# Antibody Recognition of a Bacterial Polymerase Alpha-Subunit Domain

The target is the DNA-directed RNA polymerase subunit alpha C-terminal domain-containing protein from Paenibacillus.

Target sequence: MGSTFTATGTPLKYQFPMDEVYYKQSIYILASGSRRNPRSIARVLNALHDNGLRTIGDVLRTSLDDLLKLRNFGSTGQQILLELLENFGPGSNL

Starting antibody Fv, heavy and light variable domains, each numbered sequentially from its first residue: VH: EVQLQQSGAELVRAGSSVKMSCKASGYTFTLYPINWVKQRPGQGLEWIGYINPRKGDTKYNEKFKGKTTLTVDKSSSTAYMQLRSLTSEDSAVYFCARLPVSNPSPPLDYWGQGTTLTVSS VL: DIQMTQTTSSLSASLGDRVTISCRASQDIRYRLNWYQQKPDGTVSLLIYYASKLQSGVPSRFSGSGSGTDYSLTISNLEQEDIATYFCQQYFLPLLTFGGGTKLEIK

The structures here are computed models, and whether a substitution strengthens, weakens or preserves binding was likewise judged by computation, not by measurement.

## The third loops of both chains

The first mutant carries heavy Val101Gln, in CDR-H3. The substitution likely makes the binder much looser than the template, which here is the starting antibody and stays so. Val101 packs against the target's Lys24 and Gln25. With glutamine there, the modelled pose is too uncertain for contacts to be read. A plausible reason is size: glutamine is longer than valine and may not fit the same space.

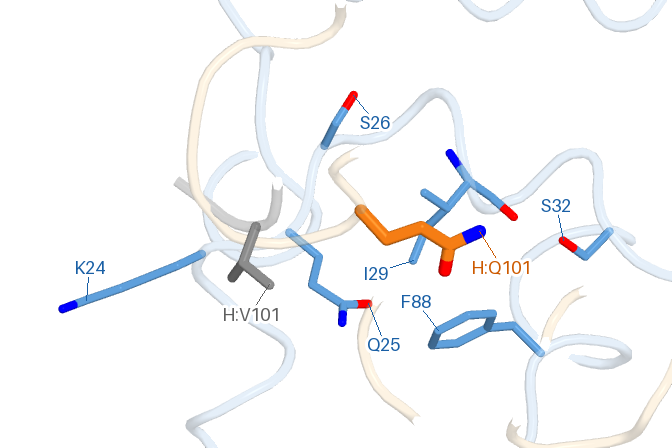
Heavy Val101Gln near target Lys24, Gln25 and Ile29, with the old side chain in gray, the new one in orange and the target's residues in blue. These views use one predicted model apiece and draw its polar contacts as dashes; some don't hold up in repeat predictions, and the text doesn't count them.

Light Leu93Ala shortens a side chain in CDR-L3. After this substitution, the binder is predicted to show a large loss in affinity relative to the template, which is kept. Leu93 lies against the target's Arg39, covering the carbon-rich part of that side chain. Alanine is probably too short to do the same, though the mutant's pose is too poorly defined to show what replaces the contact.

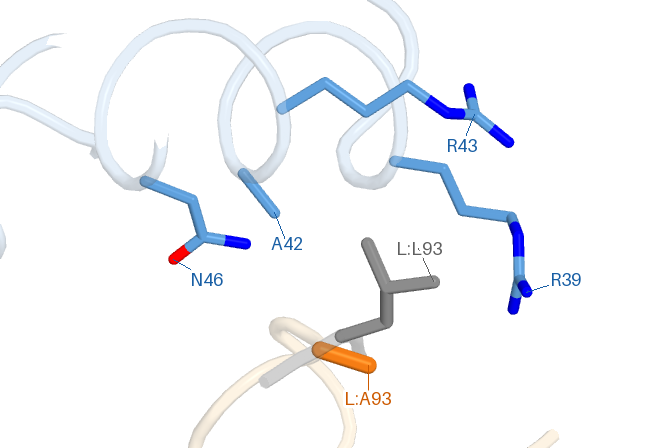
Light Leu93Ala beside target Arg39, Ala42 and Asn46.

## The first loops of both chains

The next mutant pairs heavy Phe29Ser with heavy Thr30Glu, both in CDR-H1. Should the pair be adopted, the target is expected to be held far more weakly, so neither substitution is carried forward. In the template, Phe29 has no lasting contact with the target and Thr30 only grazes Leu94. The mutant has no dependable pose. Glutamate would bring a charge towards a greasy leucine, and serine gives up an aromatic ring that may support the loop; the two effects cannot be separated.

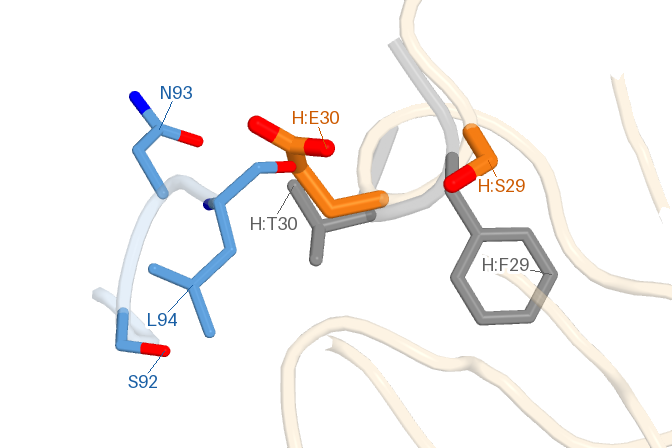
Heavy Phe29Ser and Thr30Glu near target Ser92, Asn93 and Leu94.

Light Arg30Asn changes a CDR-L1 residue that faces the target's Asp50. The complex formed by the target and this mutant is likely tighter than with the template, and Asn30 enters the new template. Arginine's salt bridge with Asp50 gives way to a hydrogen bond from asparagine. Nearby, light Arg32 gains a hydrogen bond to Asn46, while light Pro94 loses its packing on Ala42. Trading a salt bridge for a hydrogen bond is not an obvious improvement, and the contacts do not fully explain the gain.

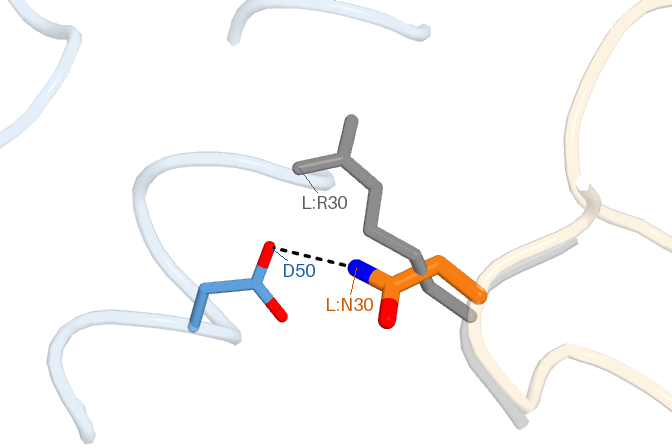
Light Arg30Asn facing target Asp50.

## CDR-H3 beside Lys24, and CDR-L3 beside the helices

Heavy Ser102Val places a greasy side chain in CDR-H3. Against the template, the mutant is predicted to be weaker, and the serine stays. Ser102 makes no steady contact with the target; Val102 merely brushes Lys24. Valine offers nothing to match the lysine's charge, so it probably adds exposed greasy surface without useful contact in return.

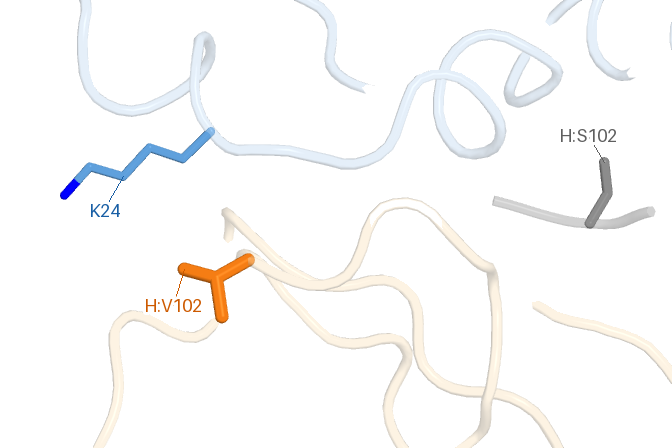
Heavy Ser102Val near target Lys24.

Heavy Tyr32Asn, in CDR-H1, comes together with light Pro94Ile, in CDR-L3. It is this double mutant whose binding is assessed next, and that binding is predicted to be stronger than the template's; both substitutions are carried forward. At heavy 32, asparagine skims Gln25 much as tyrosine did. At light 94, proline packs on Pro38 and Arg39 and its backbone bonds to Arg39, whereas isoleucine packs on Tyr28, Ala31, Ile41 and Ala42. Light Leu95 also gains packing on Pro38, while light Asp1 loses a salt bridge with Arg39. The greasy match around Ile94 is the likelier source of the gain, but neither substitution was tested alone.

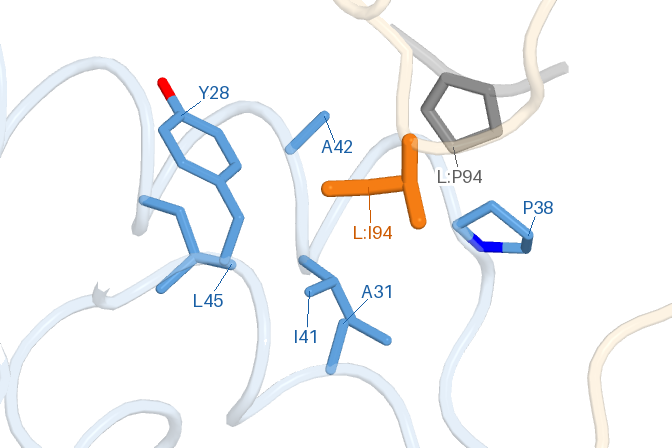
Light Pro94Ile among target Tyr28, Ala31, Ile41 and Ala42.

## Arginines and their surroundings

Heavy Asn103Gly, in CDR-H3, is combined with light Arg32Leu, in CDR-L1. The pair likely makes the binder much looser than the template, which stands. Asn103 only skims Lys24, Gln25 and Ser26. Arg32 does far more: its side chain forms a salt bridge with Asp50, hydrogen bonds to Tyr28, Asn46 and His49, and packs on Asn46. Leucine can make none of those polar bonds, which probably accounts for much of the loss, although the mutant's pose is unreliable and glycine may contribute.

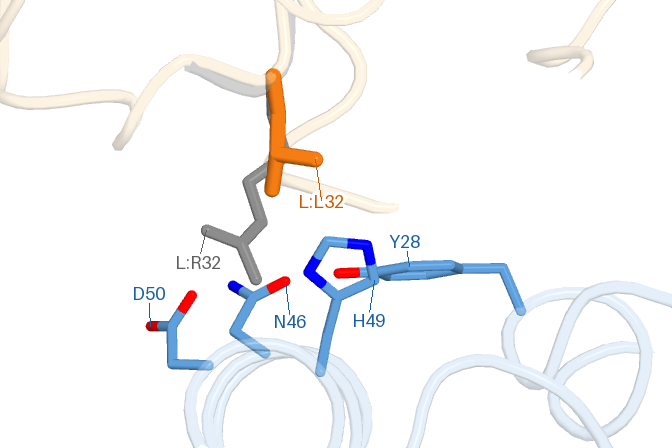
Light Arg32Leu near target Tyr28, Asn46, His49 and Asp50.

Heavy Arg54Leu, in CDR-H2, joins light Tyr91Asp, in CDR-L3. After these substitutions, the binder is expected to show a large loss in affinity relative to the template, so neither is kept. Arg54 packs on Tyr22 and Phe88, and its side chain hydrogen-bonds to Tyr22 and to the backbone of Phe88, Gly89 and Pro90. Tyr91 packs on Tyr28. Leucine cannot form the hydrogen bonds, and aspartate has no ring to set against Tyr28. Either loss could matter; the model gives no settled pose to divide the blame.

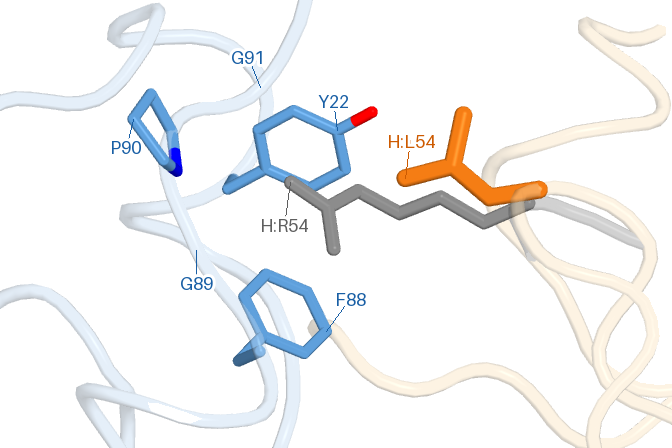
Heavy Arg54Leu near target Tyr22, Phe88, Gly89 and Pro90.

Heavy Pro33Leu, in CDR-H1, is paired with light Asn30Arg, which restores the starting residue in CDR-L1. Should both be adopted, the target is predicted to be held more tightly, and both join the template. Leu33 still packs on Ile29, as proline did, and Arg30 regains its salt bridge with Asp50. Heavy Val101 now packs on Gln25 and Ile29 and shares a backbone hydrogen bond with Ser26. In exchange, heavy Leu31 loses a backbone bond to Gln25, and heavy Arg54 loses bonds to Tyr22 and the backbone of Gly89. The better-seated Val101 may explain the gain, but its cause cannot be assigned to either substitution.

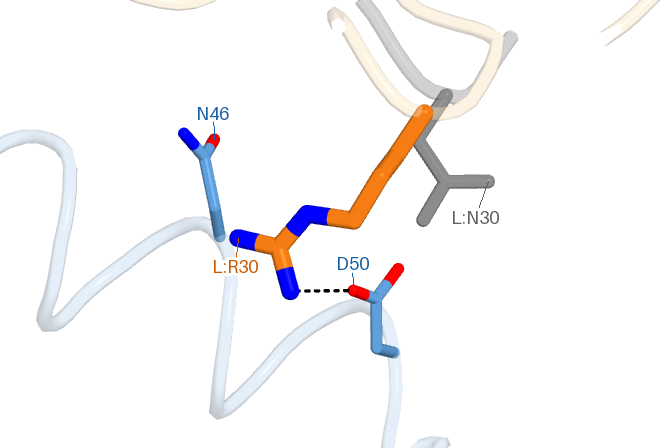
Light Asn30Arg near target Asn46 and Asp50.

## The cores of CDR-H3 and CDR-L3

Heavy Leu99His alters the base of CDR-H3. The complex formed by the target and this mutant is likely much looser than with the template, which is retained. Neither leucine nor histidine touches the target steadily, so the effect appears to be indirect. Heavy Pro104 loses its backbone bonds to Ser26 and His49, and heavy Ser105 loses its hydrogen bond to His49; light Ile94 gains packing on Pro38. A polar histidine in place of a greasy leucine probably disturbs the loop's own support.

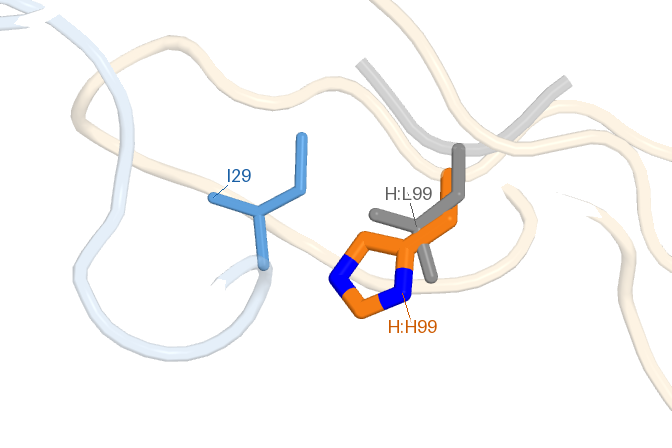
Heavy Leu99His, with target Ile29 drawn nearby.

Heavy Val101Thr is tested with light Leu93Asp. Against the template, the double mutant is predicted to be about equivalent, and the template is unchanged. Thr101 keeps valine's packing on Gln25 and Ile29 and the backbone bond with Ser26, and adds a hydrogen bond to Gln25. Asp93 swaps packing on Arg39 for a salt bridge. Heavy Leu31 also regains its backbone bond to Gln25. However, light Ile94 leaves Tyr28, Ala31 and Ile41 for Pro38, and that lost greasy contact may offset the polar gains.

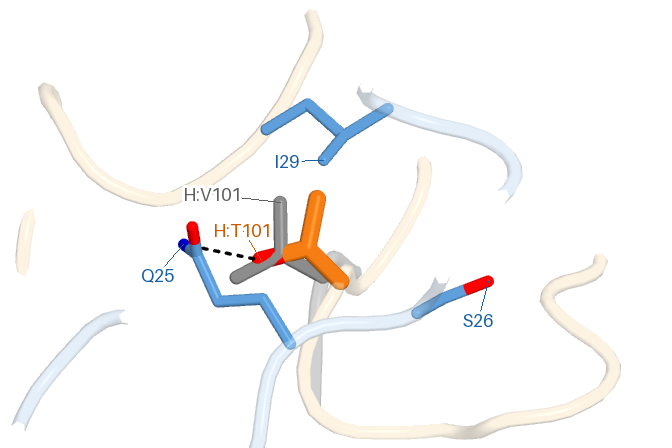
Heavy Val101Thr near target Gln25, Ser26 and Ile29.

Light Arg32Val and light Ile94Met change CDR-L1 and CDR-L3 together. The binding of this mutant is predicted to be far weaker than that of the template, and neither substitution is kept. Valine cannot replace Arg32's salt bridge with Asp50 or its hydrogen bonds to Tyr28, Asn46 and His49. Methionine is still greasy, but more flexible than the isoleucine that packs on Tyr28, Ala31, Ile41 and Ala42. Losing the arginine is the simpler explanation, though the pose is undefined and the pair was not split.

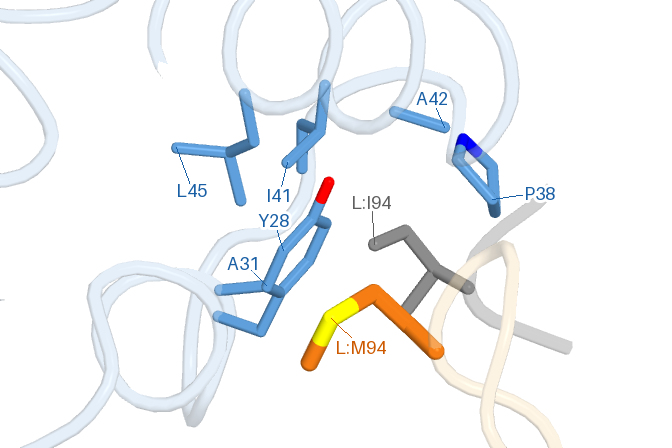
Light Ile94Met near target Tyr28, Ala31, Ile41 and Ala42.

Heavy Lys55Pro, in CDR-H2, accompanies heavy Pro104Tyr, in CDR-H3. Together they likely make the binder much looser than the template, which stays in place. Proline cannot supply the hydrogen bond that Lys55's side chain gives to the backbone of Phe88. Tyr104 keeps the backbone bond to His49 and the packing on Arg54 of the target, but loses the backbone bond to Ser26. Around them, heavy Arg54 gains a bond to Tyr22 but leaves Phe88, Val101 leaves Ile29, and Ser105 loses His49. The shares of the two substitutions remain unknown.

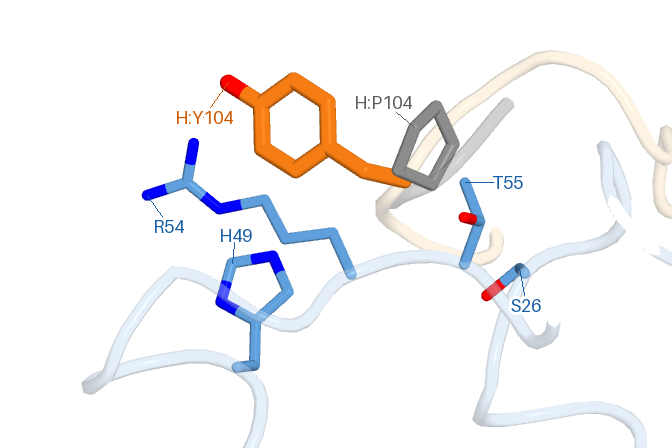
Heavy Pro104Tyr near target Ser26, His49 and Arg54.

Light Tyr91Ile and light Phe92Val remove neighbouring aromatic rings from CDR-L3. After these substitutions, the binder is predicted to show a large loss in affinity relative to the template, so both rings stay. Ile91 makes no steady contact where Tyr91 packed on Tyr28. Val92 only skims Ala42 and Asn46, losing phenylalanine's packing and backbone bond at Asn46. Heavy Lys59 gains a bond to the backbone of Ser32, and light Arg30 packs on Asp50, but this seems not to compensate. The smaller, non-aromatic side chains probably cover too little surface.

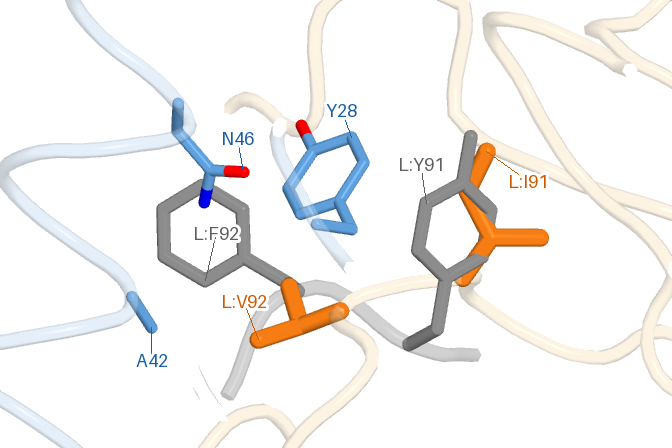
Light Tyr91Ile and Phe92Val near target Tyr28, Ala42 and Asn46.

## The heavy chain's outer contacts

Heavy Asp57Tyr, in CDR-H2, is combined with heavy Ser105Gly, in CDR-H3. Should the pair be adopted, the target is expected to be held more weakly, and the template remains. Tyr57 keeps the packing on Ser32 and Gly33 and adds a side-chain bond to the backbone of Asn87. Gly105, with no side chain to offer, only grazes His49, where serine made a hydrogen bond; heavy Pro104 also loses its backbone bond there. The weakened hold on His49 is the likelier cause, without being isolated.

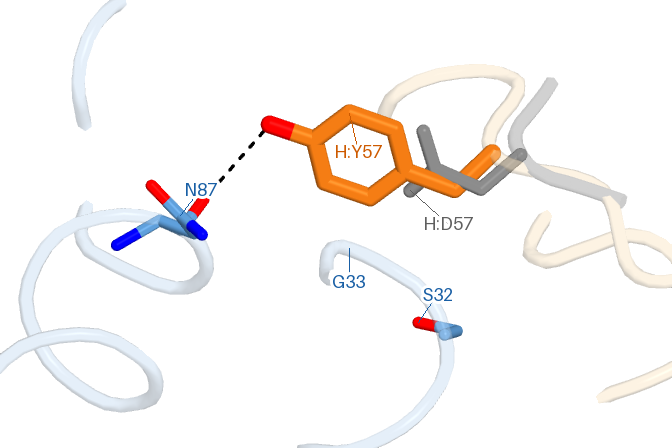
Heavy Asp57Tyr near target Ser32, Gly33 and Asn87.

Heavy Lys59Arg exchanges one positive side chain for another in CDR-H2. The complex formed by the target and this mutant is likely little different from that with the template, and lysine is retained. Arginine keeps the hydrogen bonds to the backbone of Ala31 and Ser34. Heavy Leu31 and Tyr50 lose packing on Tyr22 and Ser32, respectively. The shared charge and hydrogen-bonding ability probably explain the parity.

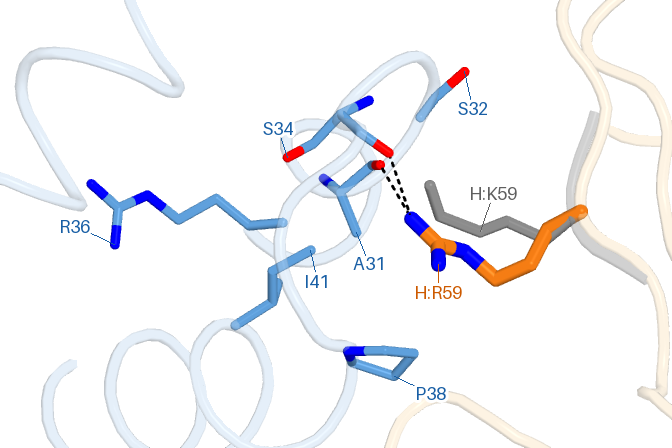
Heavy Lys59Arg near target Ala31, Ser32 and Ser34.

Heavy Leu31Asn makes a CDR-H1 side chain polar. Against the template, the mutant is predicted to be roughly equivalent, and the leucine stays. Leu31 packs on Tyr22; Asn31 only skims Val21 and Gln25, and light Ile94 loses its contact with Tyr28. Parity despite these losses suggests that Leu31 contributes little, though the contacts alone do not show why.

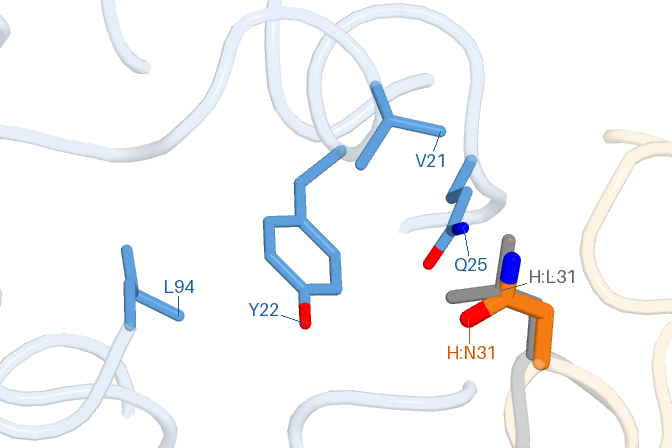
Heavy Leu31Asn near target Val21, Tyr22 and Gln25.

Heavy Ser105Pro, in CDR-H3, is paired with light Arg30Lys, in CDR-L1. The binding of this mutant is predicted to be far weaker than that of the template, so neither substitution is carried forward. Pro105 packs on Tyr28 and His49 but cannot replace serine's side-chain hydrogen bond to His49. Lys30 keeps the positive charge yet only grazes Asp50. Heavy Thr30 gains packing on Leu94, Leu31 a backbone bond to Gln25, and Arg54 a bond to the backbone of Gly89. Against that, Val101 leaves Ile29, Pro104 loses Ser26, and light Tyr91 leaves Tyr28. The damage may come from either substitution or both.

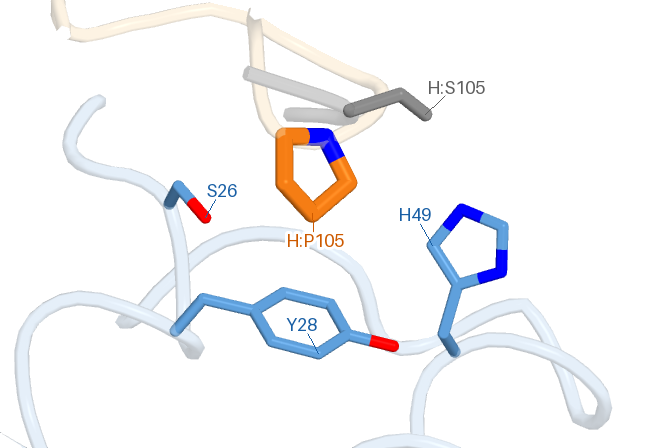
Heavy Ser105Pro near target Ser26, Tyr28 and His49.

## The assembled interface

The overall best is the template formed when heavy Pro33Leu and light Asn30Arg were added. It differs from the starting antibody by heavy Tyr32Asn, heavy Pro33Leu and light Pro94Ile, with light Arg30 back in its original form, and its predicted advantage over the start is large.

Final antibody Fv, heavy and light variable domains: VH: EVQLQQSGAELVRAGSSVKMSCKASGYTFTLNLINWVKQRPGQGLEWIGYINPRKGDTKYNEKFKGKTTLTVDKSSSTAYMQLRSLTSEDSAVYFCARLPVSNPSPPLDYWGQGTTLTVSS VL: DIQMTQTTSSLSASLGDRVTISCRASQDIRYRLNWYQQKPDGTVSLLIYYASKLQSGVPSRFSGSGSGTDYSLTISNLEQEDIATYFCQQYFLILLTFGGGTKLEIK

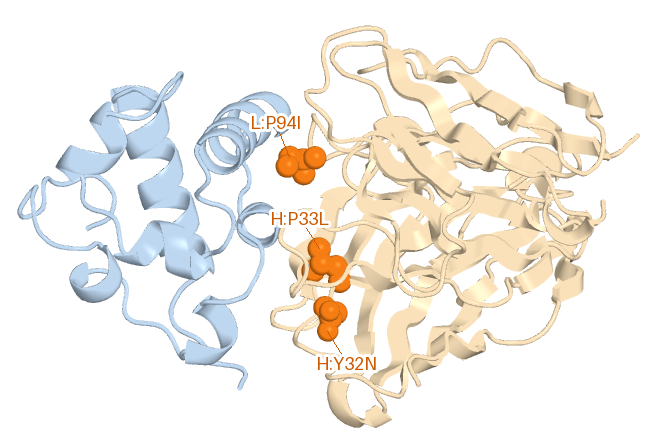
The whole final complex, with the target in pale blue, the binder in pale orange and the side chains that differ from the start as orange spheres.

## What this target wants from a binder

The predictions favor a binder that sets greasy and aromatic side chains against the target's helices and surrounds them with well-matched polar bonds. In the light chain, position 94 suits a branched greasy residue such as isoleucine, facing Tyr28, Ala31, Ile41 and Ala42. Positions 91 and 92 favor aromatic rings, and position 93 needs reach towards Arg39: leucine serves, aspartate appears tolerable in combination, and alanine does not suffice.

Light Arg32 looks central, since both mutants that replace it with a greasy residue are predicted to be much weaker, though each carries a second substitution. Light 30 should engage Asp50. Arginine does so in the best design, asparagine alone improved on the original arginine, and lysine fared badly in a pair, so the preference there is unsettled.

In the heavy chain, Arg54 and Lys55 bond to the target's backbone around Phe88, and the paired trials advise against greasy leucine or rigid proline there. Position 59 accepts either lysine or arginine. Position 101 wants a compact side chain, valine or perhaps threonine, rather than glutamine. Ser105 is worth keeping for its bond to His49, and Leu99 for its apparent support of CDR-H3. Position 31 is more forgiving.

What to avoid, on these predictions, is removing a charged or hydrogen-bonding side chain without replacing its bonds, trimming the rings of CDR-L3, or adding greasy surface beside Lys24.